Fitting a minibinder to a helix and a strand edge of 4a-hydroxytetrahydrobiopterin dehydratase

This site on the Streptacidiphilus 4a-hydroxytetrahydrobiopterin dehydratase posed a mixed chemical problem: a partly hydrophobic helix to cover, a strand edge needing hydrogen-bond partners, and polar loops rich in histidine. All structures and binding outcomes here were computed, with no affinity measurements behind them.

Target sequence: MMREPLADAAVTQGLASAPGWSREGDSLVAAYKPGRDRVLAFYTALAALEDELNHHATVTILYGSVALRVNTHDAGDRITATDLRFAERVAALAKDLDVPNT

Starting binder, 92 residues: SEKARKKLLTLFDPDLIELILALADTGDDSNYFELLNKLGFALPDISDGSYKFKGERKTKNGKLRKFQIDVEFDDDDDDDEVKITIRPLGDD

The predicted pose of the binder on its target:
Amino acid sequence: MMREPLADAAVTQGLASAPGWSREGDSLVAAYKPGRDRVLAFYTALAALEDELNHHATVTILYGSVALRVNTHDAGDRITATDLRFAERVAALAKDLDVPNT
Amino acid sequence: SEKARKKLLTLFDPDLIELILALADTGDDSNYFELLNKLGFALPDISDGSYKFKGERKTKNGKLRKFQIDVEFDDDDDDDEVKITIRPLGDD
Repeated sequence: MMREPLADAAVTQGLASAPGWSREGDSLVAAYKPGRDRVLAFYTALAALEDELNHHATVTILYGSVALRVNTHDAGDRITATDLRFAERVAALAKDLDVPNT
Repeated sequence: SEKARKKLLTLFDPDLIELILALADTGDDSNYFELLNKLGFALPDISDGSYKFKGERKTKNGKLRKFQIDVEFDDDDDDDEVKITIRPLGDD
């Protein structure tokens, strides 16, 4: 099912519900710092959430930091409502796991 | 072995990340390529000092998750840092 790219104002408004997330071009981005000792546990929980949502980000792990970049491929690599829901769910996960933003 | 290779190609991507992180803790980045080859992964595409590994696994929801993992090492290194990037391939 094709998803509709969001207008810029809708993206800005939707980000209010996803603390720690921002827009970078045609993607939503966030960075988290679980620390080296918790990075695997955090990514494991993140990957399980991605599978549940059937929506997966580009995830970069460097030492104790985890950065995410997400958009919707079948919407022409643009931001959709699915990306905003993803960002909100990841922010909630990180809060539940006491993992701060970078 | 062919059986081990097939199993590795279906590993949950955090298992691969755990292996890569453990190898990075040794401080010897030349072992990563050889270890992955011994575990039965295809030789990665090396295109600018990084190793690229494609994989796929079935999720709990029965969906196929295709991904690429890029591993970059800092050979001059000071901190034995490794950068791991997990990219979705063709899913939404």

The binder's second helix lay against the target's Leu40, Tyr43, Thr44 and Ala47. Its third strand paired with the target's Val59 and Ile61, and its tail reached the target's His56 and His73. Each variant was compared with the parent, the best design up to that point. Mutations always refer to the binder.

The first variant combined L21Y in the second helix with D91S in the tail. Leu21 had grazed the target's Arg36 and Val39, and Asp91 had hydrogen-bonded to its His56. The pair was predicted to weaken binding. Neither new residue held a contact, and the binder's Asp13 lost its hydrogen bond to the target's Tyr43, so either a looser tail or a displaced helix could have been responsible.

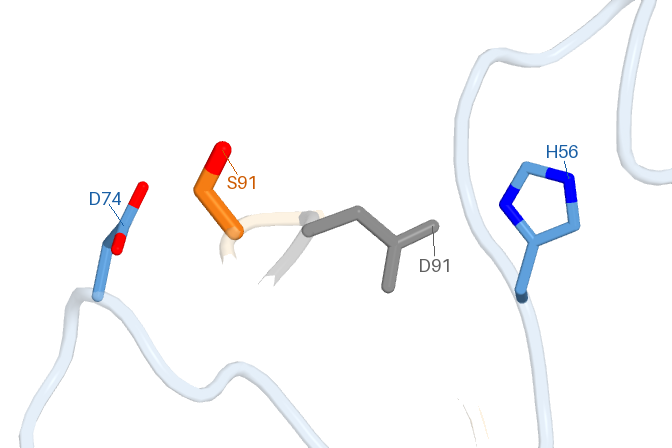
D91S beside the target's His56 and Asp74, with the old side chain gray, the new one orange and target residues blue. In every panel, a dashed line is a polar contact in that particular model; only those that persist from model to model count as bonds in the text.

D77P and D92N changed a loop residue with no steady contact and the terminal aspartate, which had touched the target's Thr72 and bonded to the His73 backbone. This variant came out ahead in the prediction and became the parent. Pro77 stayed clear, while Asn92 hydrogen-bonded to the target's His55 and the backbones of His56, Asn71 and His73. An amide can donate as well as accept hydrogen bonds, which probably suited these loops, though the proline may also have helped.

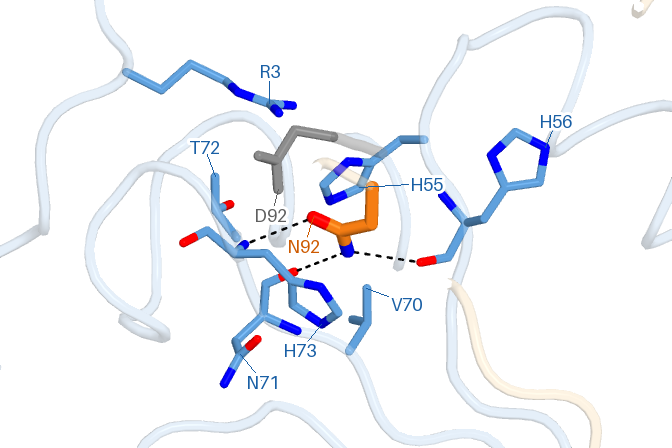
D92N among the target's His55, His56, Asn71, Thr72 and His73.

R65V and K83E altered strand residues that had rested on the target's His56 and Thr60, respectively. Predicted binding weakened. Both contacts survived and Glu83 also reached the target's Leu62, but the binder's Phe12 and Pro14 lost contact with the target's Ala47. Removing positive charge may have been unfavorable near this acid-bearing site.

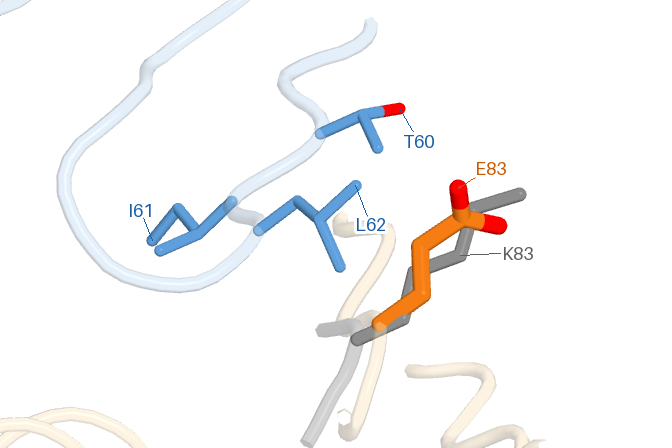
K83E with the target's Thr60, Ile61 and Leu62.

The next variant joined L21E, L35R, K83E and G90N. Leu21 had leaned on the target's Arg36, Lys83 on Thr60, and the Gly90 backbone had bonded to His73; Leu35 had no contact. It fell behind in the prediction. Glu21 formed no salt bridge with Arg36, Asn90 lost the backbone bond, and only Glu83 among the new residues touched the target. The binder's Pro14 also left the target helix, so several causes were plausible.

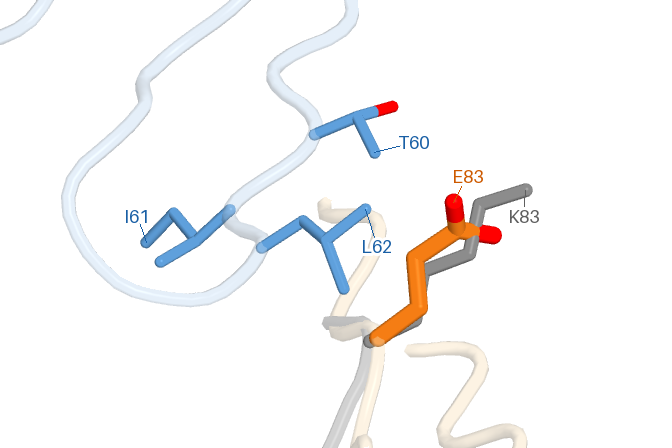
K83E next to the target's Thr60, Ile61 and Leu62.

I17L and K63T replaced a helix residue lying on the target's Tyr43 and a strand residue touching its Asn54. Predicted binding was essentially unchanged, and the parent was retained. Leu17 reached the target's Leu40, Tyr43 and Ile61, and Thr63 hydrogen-bonded to Asn54. The binder's Ile86 lost its packing on the target's Val59, perhaps offsetting those gains.

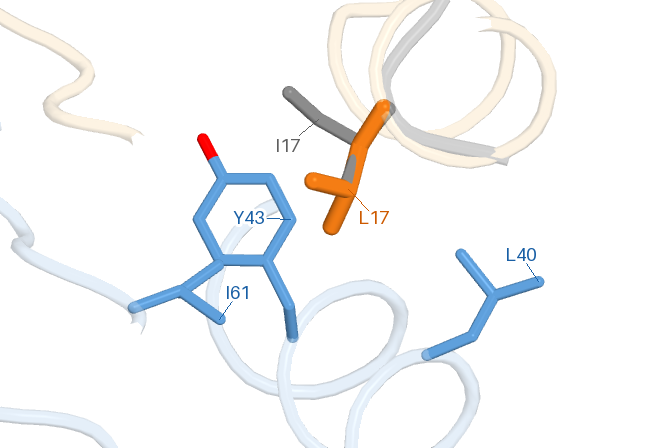
I17L with the target's Leu40, Tyr43 and Ile61.

E81G and I84H acted on loop residue Glu81, which had touched the target's Leu62 and Tyr63, and strand residue Ile84, whose backbone paired with Ile61. The prediction put this variant behind. The pairing persisted, but Gly81 only brushed Tyr63, and the binder's Phe12 and Pro14 lost contacts with the target helix. Isoleucine favors strands, so replacing it may have unsettled the binder's sheet.

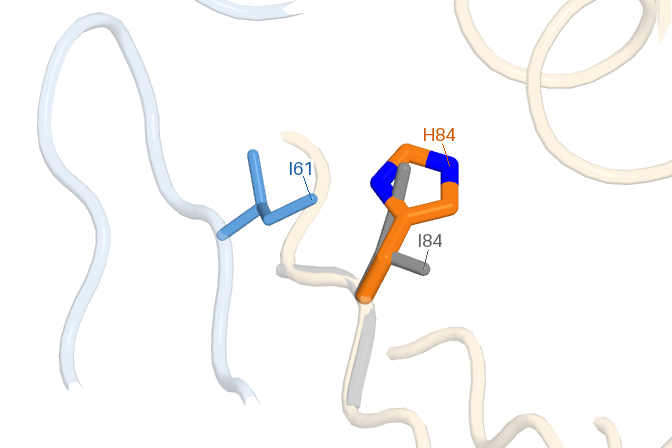
I84H opposite the target's Ile61.

D13T, E18A, R57Y and D91N were tested together. In the second helix, Asp13 had touched the target's Tyr43 and Glu18 its Leu40. Strand residue Arg57 had formed a salt bridge with the target's Asp51, while Asp91 now sat close to the like-charged Asp74. The set was predicted to strengthen binding and was carried forward. Thr13 hydrogen-bonded to Tyr43, Ala18 still touched Leu40, and the binder's Ile17 regained contact with that leucine. Tyr57 both packed against and hydrogen-bonded to Asp51, and Asn91 met Asp74 without a charge. Relief of repulsion and less charge beside a hydrophobic patch were likely benefits, though no mutation was isolated.

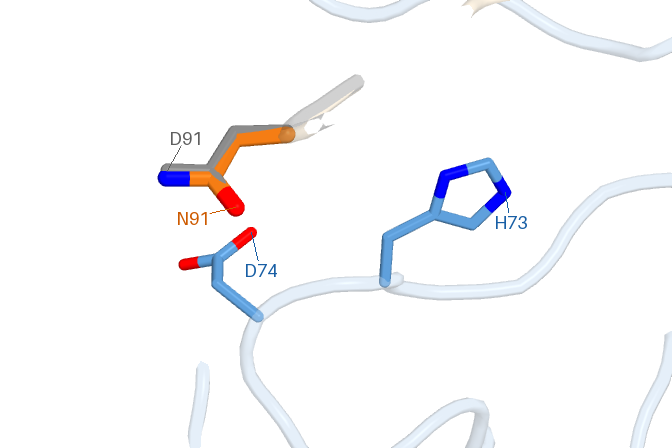
D91N near the target's His73 and Asp74.

P14I and K60P changed the proline at the start of the second helix, which had nestled against the target's Tyr43, Thr44 and Ala47, and a loop lysine with no steady contact. Binding was predicted to weaken. Ile14 shifted to the target's Leu40 and Tyr43, and Pro60 merely skimmed Asp51. The binder's Phe12 and Thr13 lost their hold on Ala47 and Tyr43, suggesting that proline had positioned its neighbors.

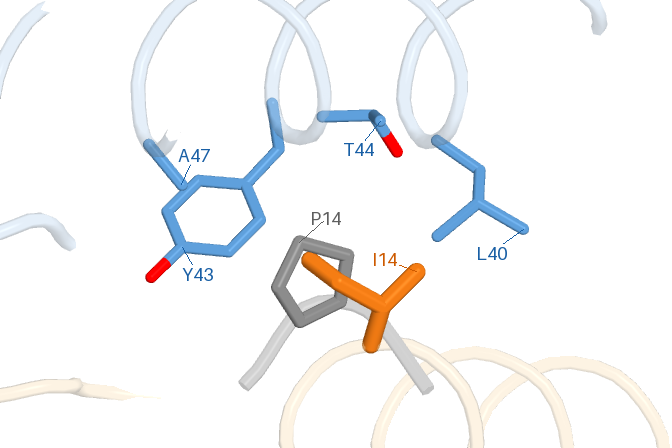
P14I with the target's Leu40, Tyr43, Thr44 and Ala47.

Another variant paired P14I with T10A, changing the same proline and a first-helix threonine that had no steady contact. It came out behind in the prediction. Ala10 stayed off the target and Ile14 touched the target's Leu40, Tyr43 and Thr44, but the binder's Phe12 and Thr13 contacts disappeared again, pointing to the shared mutation.

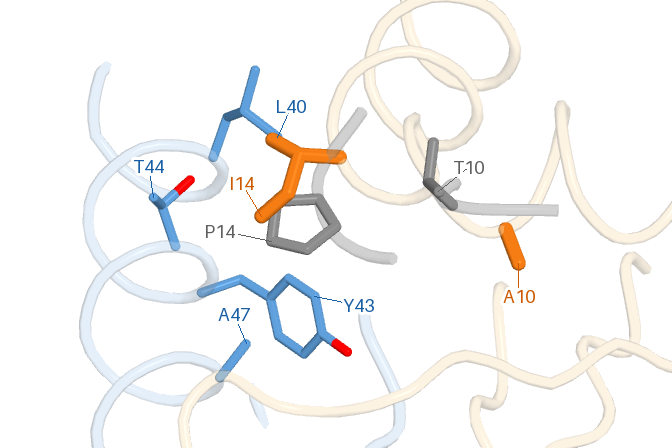
P14I and T10A, shown with the target's Leu40, Tyr43, Thr44 and Ala47.

P14I was then combined with S50R, at a binder loop serine that had not engaged the target. Predicted binding declined. Arg50 found no partner, and although Ile14 reproduced the proline's contacts, the binder's Phe12 and Thr13 still let go. The proline's value therefore seemed to lie in shaping the start of the helix as well as in packing.

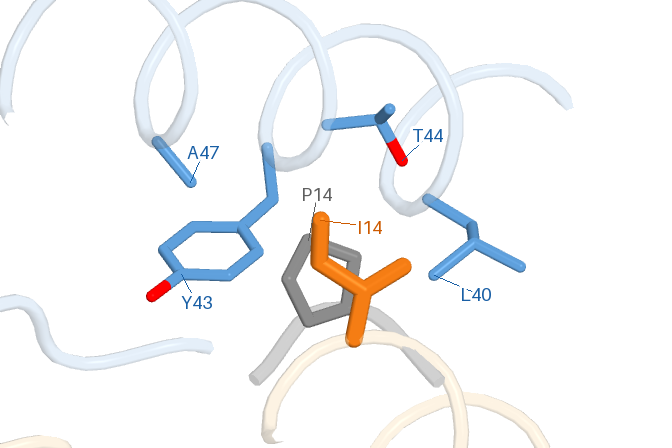
P14I against the target's Leu40, Tyr43, Thr44 and Ala47.

R65E and N91D replaced the arginine on the target's His56 and the asparagine on its Asp74. This variant was predicted to weaken binding. Both contacts remained, but Asp91 brought like charges together again, and Glu65 added an acid near the target's Glu50 and Asp51. The binder's Asn61 and Lys63 lost contacts with the target's Glu52 and Asn54. Repulsion was the likely cost.

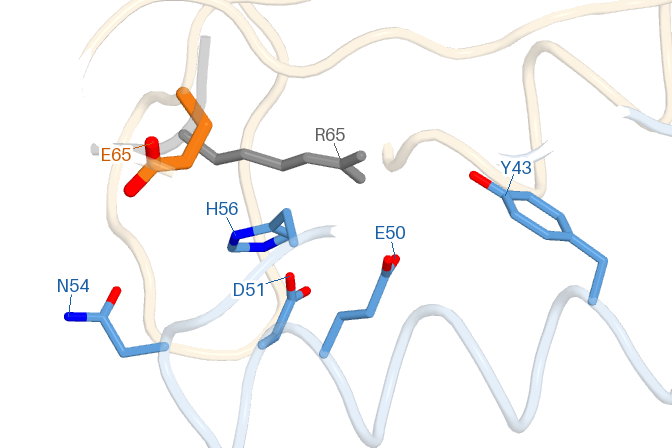
R65E with the target's Tyr43, Glu50, Asp51, Asn54 and His56.

I17F, Y57N, K83S and I86V all altered contact residues. Ile17 had covered the target's Leu40 and Tyr43, Tyr57 had engaged Asp51, Lys83 had touched Thr60, and Ile86 had packed against Tyr43 and Val59. The variant fell far behind in the prediction. Phe17 and Asn57 held no contacts, Ser83 made only glancing ones, and Val86 kept just its backbone pairing. Losing so much packing around Tyr43 probably contributed heavily.

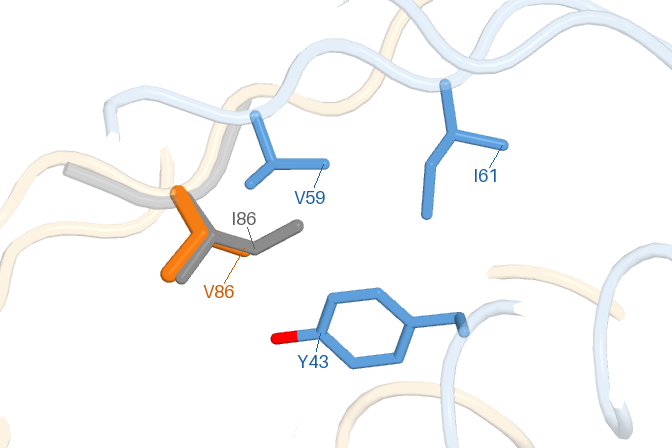
I86V with the target's Tyr43, Val59 and Ile61.

Next came T13K, P14V, E81V and I84T. Thr13 and Pro14 had gripped the target helix around Tyr43, Glu81 had grazed the target's Leu62, and Ile84 had paired with Ile61. Predicted binding weakened. Thr84 kept the pairing and Val81 reached the target's Tyr63, but Lys13 and Val14 made no steady contact, and the binder's Asp25 lost its salt bridge to the target's Arg36. The binder helix appeared to have loosened along its length.

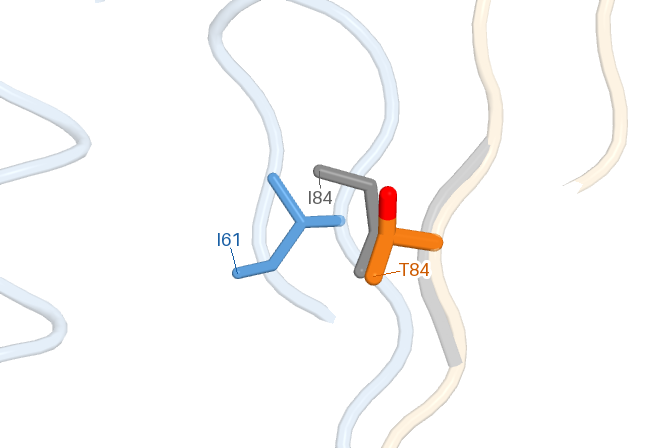
I84T opposite the target's Ile61.

A18L, L21M, V82F and R87Q spanned helix and strand. Ala18 had touched the target's Leu40, Leu21 its Arg36 and Arg87 its Thr58, while Val82 had skimmed Ile61 through Tyr63. The prediction placed the variant behind. Leu18, Phe82 and Gln87 kept the old contacts, while Met21 left Arg36 and only brushed the target's Val39. That loss may have mattered, but the contacts offered no clear explanation.

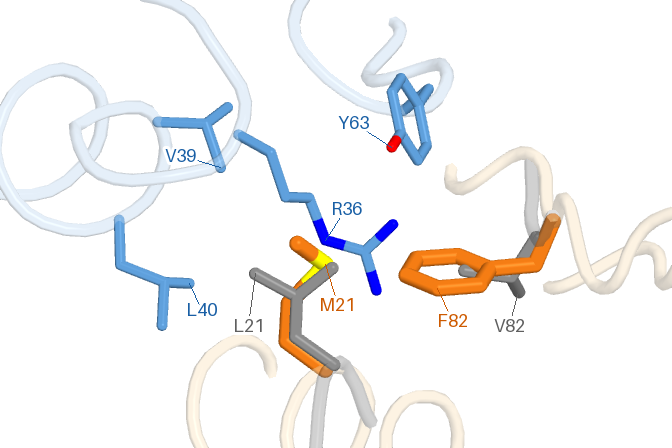
L21M and V82F with the target's Arg36, Val39, Leu40 and Tyr63.

S47K and K83E changed a binder loop serine without contacts and the lysine on the target's Thr60. This pair was predicted to weaken binding. Lys47 stayed free, Glu83 kept Thr60, and the binder's Thr85 gained a hydrogen bond to it, but the binder's Phe12 and Thr13 lost the target helix. As in the earlier K83E variants, a gain along the strand came with losses on the helix, possibly because the binder had tilted.

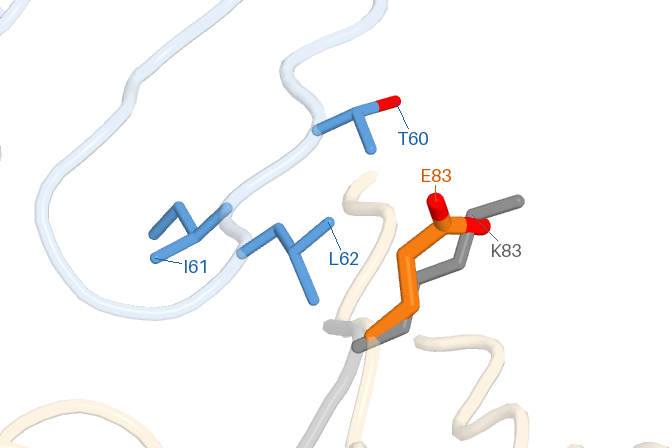
K83E alongside the target's Thr60, Ile61 and Leu62.

P14I, E81K, V82L and I86F changed the proline on the target helix, two residues grazing the target's Leu62, and the isoleucine on its Tyr43 and Val59. The variant came out far behind in the prediction. Lys81 gained contacts with the target's Tyr63 and Leu82 remained marginal. Ile14 touched only Thr44, Phe86 kept Tyr43 and its backbone pairing but no longer packed on Val59, and the binder's Thr13 lost Tyr43. The ring probably fitted poorly between helix and strand, compounding the loss of proline.

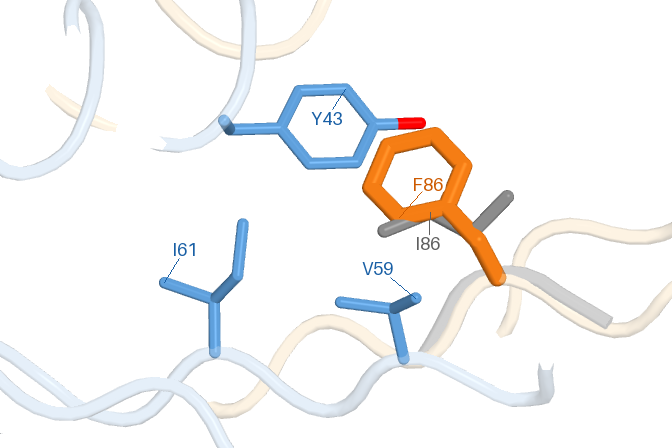
I86F with the target's Tyr43, Val59 and Ile61.

The best design carried D77P and D92N together with D13T, E18A, R57Y and D91N. It finished far ahead of the start in predicted binding, with a confidently modelled interface.

Final binder: SEKARKKLLTLFTPDLIALILALADTGDDSNYFELLNKLGFALPDISDGSYKFKGEYKTKNGKLRKFQIDVEFDDDPDDDEVKITIRPLGNN

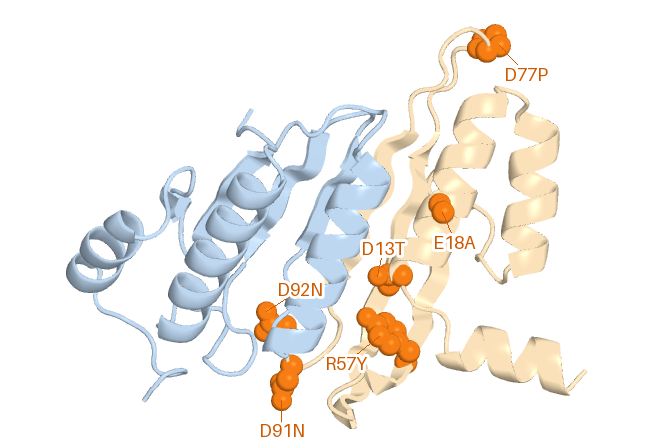
The final complex, with the target pale blue, the binder pale orange and side chains differing from the start as orange spheres.

The predictions favored a close fit around the target's Tyr43, with a small hydrogen-bonding residue at binder position 13, proline at 14, isoleucine or leucine at 17, and isoleucine at 86. Binder positions 84 and 86 supplied backbone pairing with the target's Ile61 and Val59, though pairing alone was not enough. Elsewhere, the favored design placed Ala18 on the target's Leu40, Leu21 and Asp25 at Arg36, Tyr57 on Asp51, and neutral amides at 91 and 92 beside Asp74 and the histidine loops.

The predictions argued against replacing Pro14, resizing Ile86, putting aromatics at 17 or 21, or placing acids at 65, 83 or 91, although each of these was tested alongside other mutations. Above all, they disfavored gaining contacts along the strand at the expense of the grip on the target's Tyr43 and Ala47.